# Minibinder variants against a Larkinella periplasmic heavy metal sensor

The surface covered by this minibinder was a mostly helical patch on a periplasmic heavy metal sensor from Larkinella, where hydrophobic side chains lay among polar and charged ones.

Target sequence, possibly one domain of the protein: MTQSLRDLFLRRLNQAFWLGLLMMLAGWGAWRFSRLATPPPISRPTHRIDREFRQLHLQSIASLDSSVNLLRQALTAQESETVLLNLTEQVRQQTQAVSLLSLSDPSFTEANPTDTRTALLDQCLEFRQLLLRKSPTPALSQHLAVFQSEVRHLHYRVAGN

Starting binder, 91 residues: SNLILVFTVTIIVPLPDGGDPEDANSVRIDVYRDEDDDDEDPTATVKITTKFGGIIYRFQFEFPADDPELREDVQALAQRIADAFNAMQNA

Structure prediction before any mutation:
């Protein structure tokens, strides 16, 4: 019984690939935890009306989170592509509304609020493309899980510590 | 309930070079009070209507009507929304 050096080498390359992927995911997670543990300075509102606007901002994020749950449930239930595309469009529109509120909320100061907005909108577009290409359900579910974790991270940062 | 319009703030966000003014993005904030506002803590209804990319978004909340900074606060809020629209349309 002889294992070829080729098989051992390929196993080590595969292990290195998955270790590299794991390190990338851990690095991304550490970056997200770092931003959570040391939140950007939150500008104190100068006007009482800005506190009500912040509540609109928080409500929009919560509504987006609920819509993502509906889309994830529809995906797990193997709903039709038409149903999934309609829910995806609803999520995209709510993401755009959240992005407008994030840029306009004077009580929410982030070092790069445009970067967070762009990342969420790009993920909506990427998910739509994955869906249209008939990507496997596990890949779609993973994409939505990552998206939802970023929505919840935004919610935490807007709500403050 | 009967709401009376107290004031309006409207800001038109100019399109990048050569845009049709009728397609311009905008924010409008209308502030209303209840006609029968006899309460100890009177409230104003603040209605925000935005137009961005041809899509209209509407937001609404209540605010103390007797706040002496209400007009200034609404003007500042409208300007911040307009600034966000300007940033987004140039991205």
């Amino acid at each position: 019984m002889t294992q070829s050096l080729r098989d051992l080498f390929l196993r080590r390359l595969n292990q290195a690939f998955w270790l590299g992927l794991l390190m990338m995911l851990a690095g991304w997670g550490a970056w997200r935890f770092s931003r959570l543990a040391t939140p950007p300075p939150i500008s104190r509102p100068t006007h009482r009306i800005d506190r009500e606007f912040r509540q609109l901002h928080l409500q929009s994020i919560a509504s987006l989170d609920s819509s993502v749950n509906l889309l994830r449930q529809a995906l797990t239930a193997q709903e039709s592509e038409t149903v999934l595309l309609n829910l995806t469009e609803q999520v995209r529109q709510q993401t755009q509304a959240v992005s407008l509120l994030s840029l306009s909320d004077p009580s929410f100061t982030e070092a790069n609020p445009t970067d967070t907005r762009t990342a969420l909108l790009d993920q909506c577009l990427e998910f739509r493309q994955l869906l249209l290409r008939k990507s496997p359900t596990p890949a779609l579910s993973q994409h939505l899980a990552v998206f939802q974790s970023e929505v919840r991270h935004l919610h935490y940062r807007v709500a403050g510590n | 309930s009967n709401l009376i319009l107290v004031f309006t703030v409207t800001i038109i966000v100019p399109l990048p070079d050569g845009g049709d003014p009728e397609d311009a993005n905008s924010v409008r904030i209308d502030v209303y009070r209840d006609e029968d506002d006899d309460d100890e803590d009177p409230t104003a209804t603040v209605k925000i209507t935005t137009k961005f990319g041809g899509i209209i978004y509407r937001f609404q909340f209540e605010f103390p009507a007797d706040d002496p900074e209400l007009r200034e606060d609404v003007q500042a809020l409208a300007q911040r929304i307009a600034d966000a629209f300007n940033a987004m349309q140039n991205a």

All structures and binding effects described here came from computation, not experiment. Each variant was made from, and compared with, the best design so far, called the reference. Substitutions always refer to the binder.

Variant 1. F61Y added a hydroxyl to a ring on strand 4, whose contacts were unknown because the starting binder could not be placed reliably. The variant came out behind in the prediction. Its placement was also uncertain, leaving the loss unexplained.

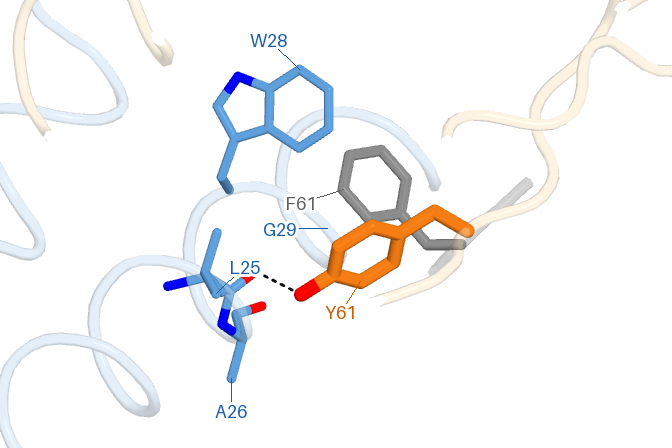
F61Y near target L25 and W28, with the old binder overlaid on the new pose, the old side chain gray, the new one orange and target residues blue. Each close-up shows one of several predicted models, with close polar atoms joined by dashes; the description keeps to bonds found in a majority of the models.

Variant 2. L77F put an aromatic ring on helix 1, again with no dependable contacts to start from. The modelled interaction got weaker, and no trustworthy pose emerged to suggest why.

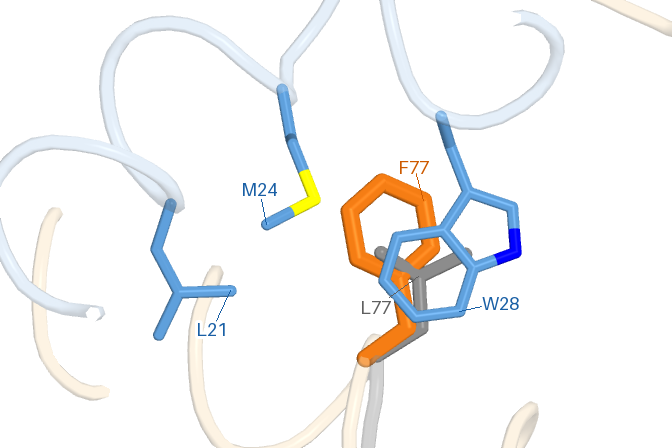
L77F near target L21, M24 and W28, with the old binder overlaid on the new pose.

Variant 3. T50L replaced a small polar residue on strand 3 of the still unplaced binder. The predicted gain was large, and this became the reference. The binder now had a defined pose, with its L50 just brushing target L100. So light a contact hardly explained the gain, though a longer side chain may have fitted better than threonine.

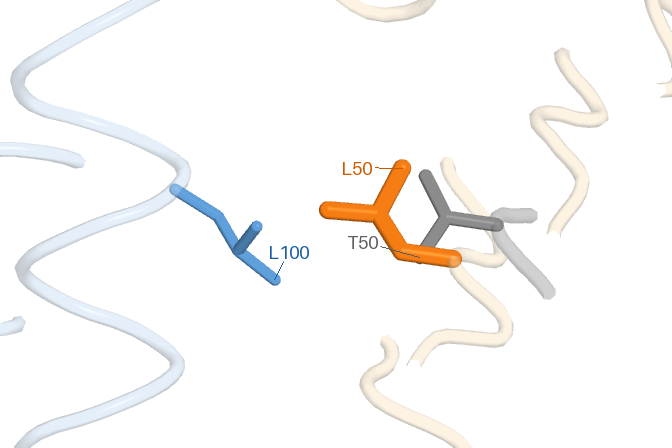
T50L beside target L100.

Variant 4. I55V and I81V shortened a strand 4 residue resting on target Q93 and a helix 1 residue resting on target S104. The prediction was essentially level, and neither was kept. Binder V55 still met target Q93, while V81 only grazed target S104.

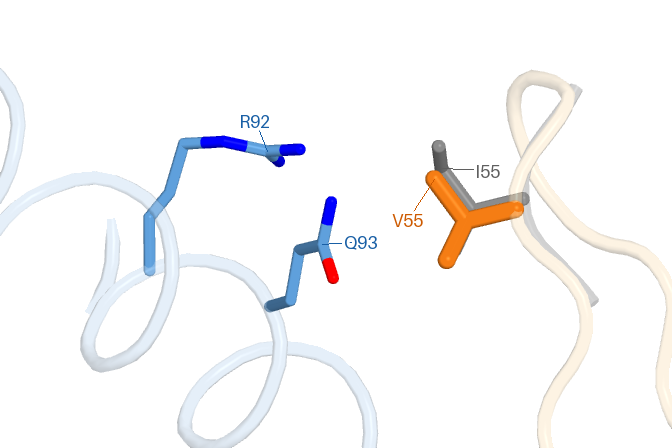
I55V beside target R92 and Q93.

Variant 5. A84F enlarged a helix 1 alanine that lay against target L103. It came out far behind in the prediction, with no reliable pose. The helix probably sat too close to the target to admit a ring here.

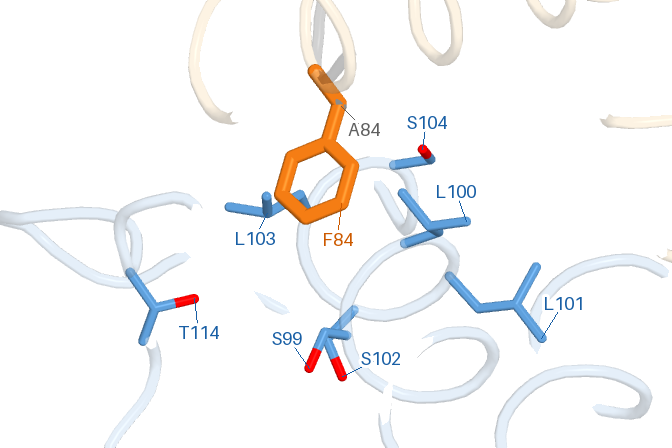
A84F overlaid on the earlier pose, near target L100, L103 and S104.

Variant 6. L50F exchanged the leucine that brushed target L100 for an aromatic residue. The modelled interaction got stronger, and the substitution was carried forward. The ring packed against target L100 and L101, plausibly filling space that leucine had left. Binder I81 also gained contact with target F53, and binder A84 with target S104.

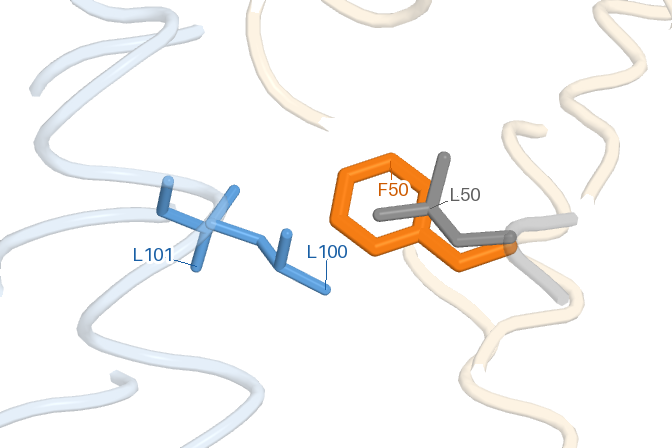
L50F beside target L100 and L101.

Variant 7. I48K and Y57F came together. On strand 3, I48 had lightly touched target F53 and L56. On strand 4, Y57 had lain against target Q93 and A97, hydrogen bonding to the Q93 backbone and to Q96. A large predicted loss followed, and the pose became uncertain. Either a charge beside hydrophobic residues or removal of the bonding hydroxyl could have been responsible.

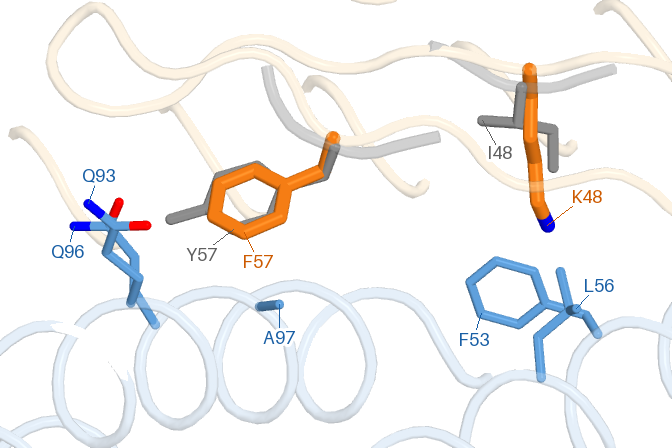
I48K and Y57F overlaid on the earlier pose, near target F53, L56, Q93 and Q96.

Variant 8. F63V and F85M removed two rings, one on strand 4 against target R48 and I49, the other on helix 1 against target L100. The pair came out ahead in the prediction and became the reference. Binder V63 kept target I49, and M85 kept target L100. Binder I48, E69 and V74 gained contacts with target F53, H47 and I49 respectively, while the packing that I81 and A84 had gained in variant 6 receded. Smaller side chains may have let the surfaces settle together, but neither substitution was tested alone.

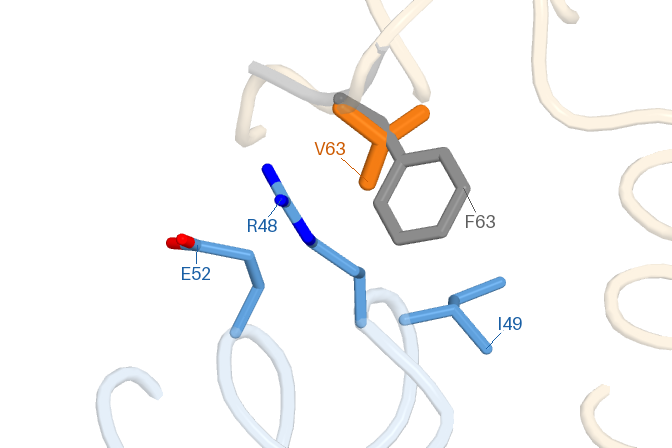
F63V beside target R48, I49 and E52.

Variant 9. E62Y replaced a strand 4 glutamate that skimmed target E52. The prediction hardly moved, and the reference stayed. Tyrosine made only glancing contact with target R48 and E52, suggesting a peripheral position.

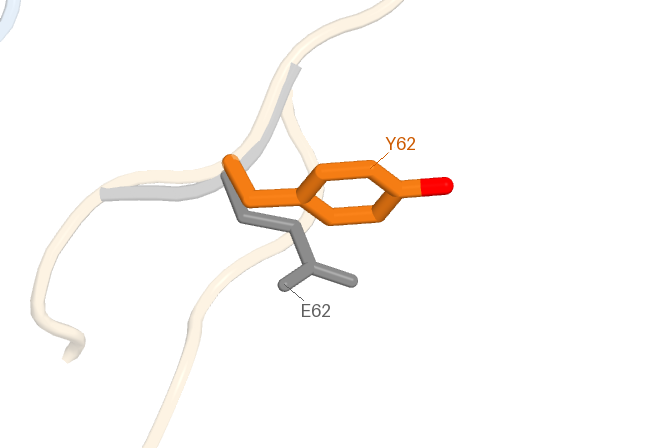
E62Y, with no target residue near enough to draw.

Variant 10. F50Q put an amide in place of the ring lying on target L100 and L101. There was no clear predicted change, and F50 was retained. Glutamine touched both leucines only lightly, so aromatic packing here appeared dispensable in this reference. A new contact between binder M88 and target S99 may have compensated.

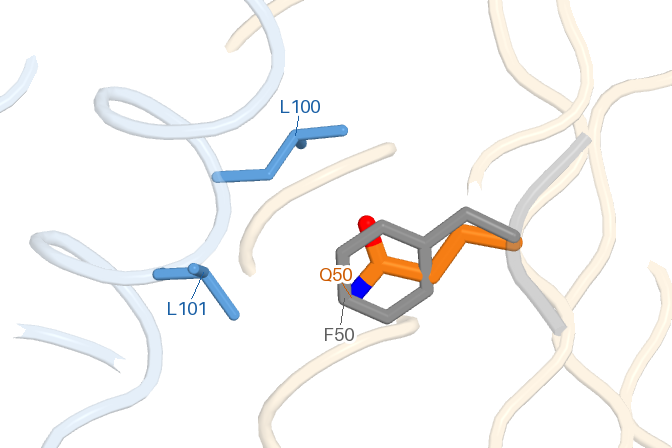
F50Q beside target L100 and L101.

Variant 11. E69D shortened a helix 1 glutamate that hydrogen bonded to target H47. The modelled interaction was about as strong as before, and the reference stood. Aspartate found no steady partner, and binder V74 lost target I49, implying that neither contact was essential.

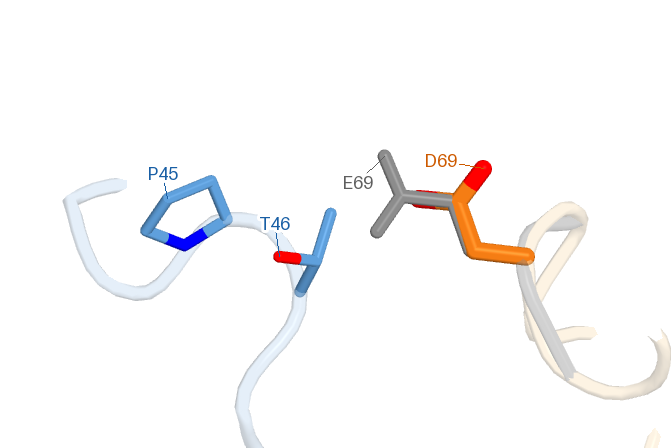
E69D near target P45 and T46, with the old binder overlaid on the new pose.

Variant 12. R80L removed a helix 1 arginine that formed a salt bridge with target D50, hydrogen bonded to the target S104 backbone and lay against S104 and P106. The result was a predicted loss. Leucine reached target P45 and P106 but could make neither polar bond, a likely cause. Binder E69 and D73 also lost their bonds to target H47.

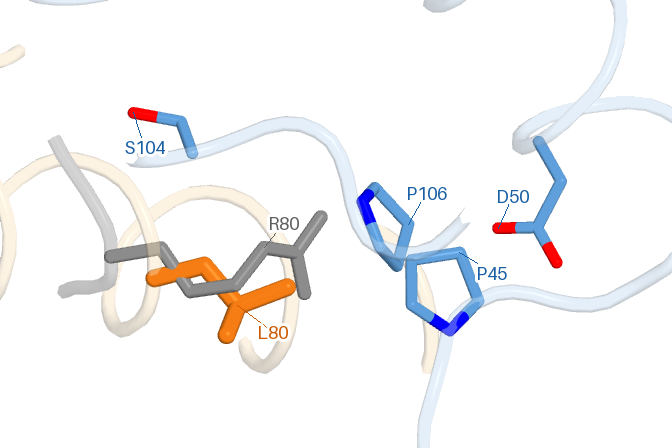
R80L among target P45, D50, S104 and P106.

Variant 13. D73V and V74L altered helix 1 neighbours that both touched target I49, with D73 also contacting and hydrogen bonding to target H47. The modelled interaction got weaker. Both new residues met target I49, and V73 reached target P45 and T46, but the bonds to H47 disappeared and binder I48 and L77 lost packing. Losing the aspartate may have mattered, though its effect was not isolated.

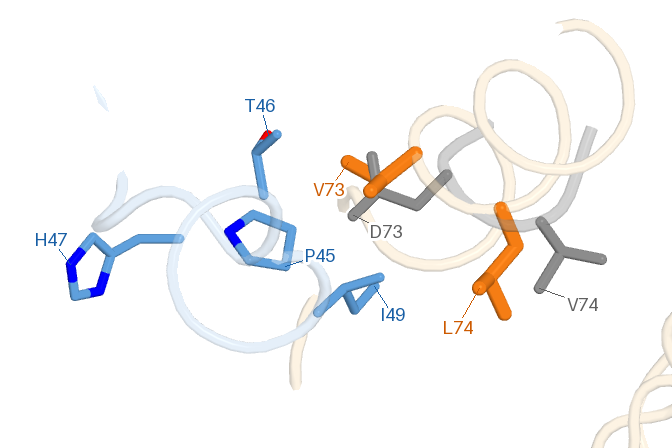
D73V and V74L beside target P45, T46, H47 and I49.

Variant 14. I55E and R80P replaced the isoleucine on target Q93 and the arginine linking target D50 and S104. This variant fell far behind in the prediction. Binder E55 formed a salt bridge with target R92 and hydrogen bonds to Q93 and Q96, but sat near the target's like-charged E89. Binder P80 scarcely reached target S104. Charge repulsion, the missing arginine bonds and proline's strain on a helix were all possible causes.

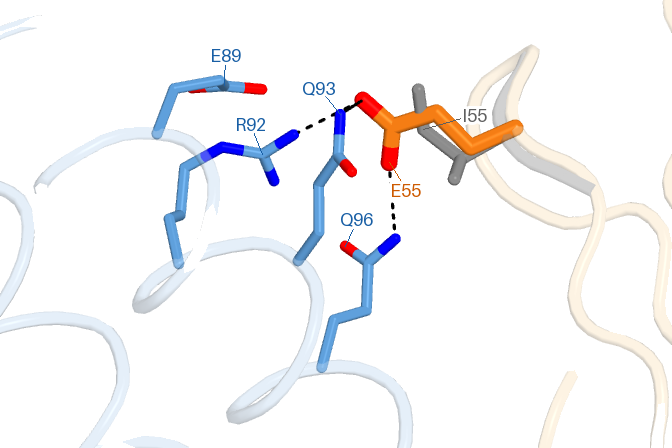
I55E near target E89, R92, Q93 and Q96, with the old binder overlaid on the new pose.

Variant 15. V63R and D73M changed two residues in contact with target I49, the aspartate also bonding to target H47. The predicted loss was large. The binder shifted, with both new residues meeting target E52, and R63 made its salt bridge there close to the target's positive R48. Binder Y57 lost its bond to target Q96. Together the substitutions seemed to dislodge the binder from target I49.

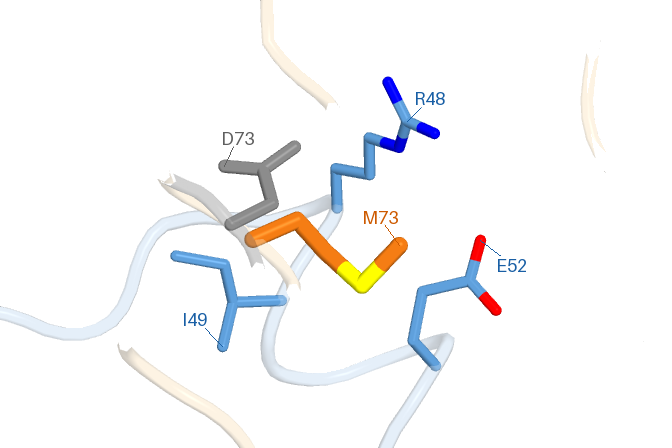
D73M near target R48, I49 and E52, with the old binder overlaid on the new pose.

Variant 16. I81L moved the branch point of a side chain in slight contact with target F53 and S104. It finished roughly even in the prediction and was not adopted. Leucine sat more closely on target S104, while binder F50 lost target L101, perhaps an even trade.

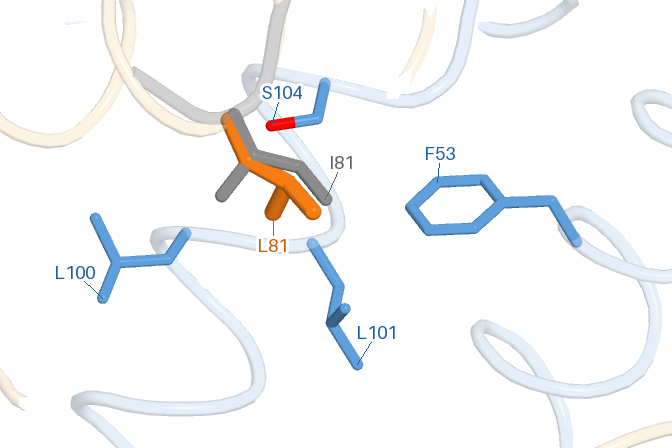
I81L among target F53, L100, L101 and S104.

Variant 17. F50Y and E69D modified the ring on target L100 and L101 and the glutamate bonded to target H47. The pair came out behind in the prediction. In a shifted pose, Y50 kept only target L100, D69 grazed target R44, and binder R80 lost its packing against target S104. Since E69D alone had been neutral, the added hydroxyl was the likelier cause, although a combined effect remained possible.

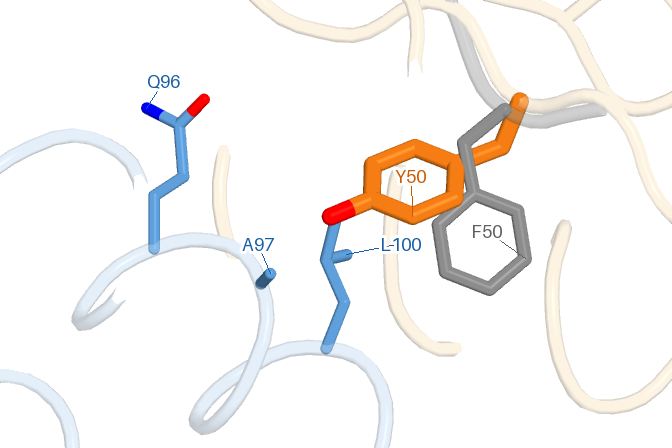
F50Y near target Q96, A97 and L100, with the old binder overlaid on the new pose.

Variant 18. M88L replaced a helix 1 methionine resting on target L103. The modelled interaction held about steady, leaving the reference unchanged. Leucine reached target L100, L103 and L121, and the binder's F52 backbone bonded to target Q96, but the wider contact brought no clear predicted gain.

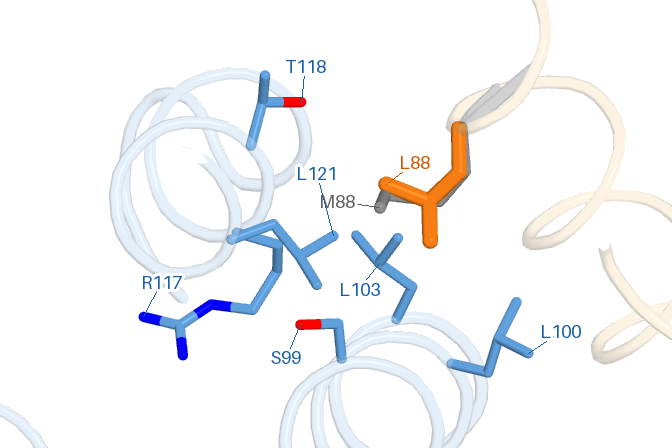
M88L near target L100, L103 and L121, with the old binder overlaid on the new pose.

The best design overall was variant 8, which carried T50F, F63V and F85M relative to the start. It came out far ahead of the start in the prediction, with a confidently modelled interface.

Final sequence: SNLILVFTVTIIVPLPDGGDPEDANSVRIDVYRDEDDDDEDPTATVKITFKFGGIIYRFQFEVPADDPELREDVQALAQRIADAMNAMQNA

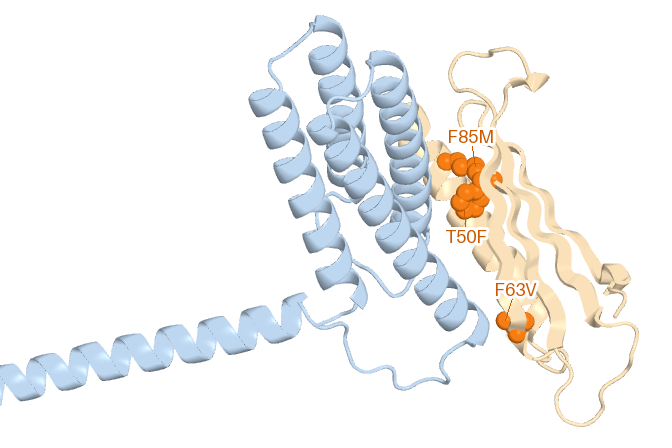
The final complex, with the target pale blue, the binder pale orange and side chains that differ from the start as orange spheres.

The predictions favored a broad hydrophobic face built from two strands and a helix. Binder I48, F59, F61, V63, V74 and L77 covered target I49, F53 and L56, while binder F50, F52, A84, M85 and M88 covered target L100, L101 and L103. Position 50 did best with phenylalanine or glutamine, and position 84 did far better with alanine than with a ring. Valine at 63 and methionine at 85 were jointly preferred to two phenylalanines.

The favored designs also kept polar partners: binder R80 for target D50 and S104, binder Y57 for target Q93 and Q96, and binder D73 for target H47. Of these, only R80 was tested alone. Binder positions 55, 62, 69, 81 and 88 tolerated some change without predicted benefit. On the evidence of paired substitutions, the predictions argued against positive charges at 48 and 63, tyrosine at 50, and proline at 80 combined with glutamate at 55.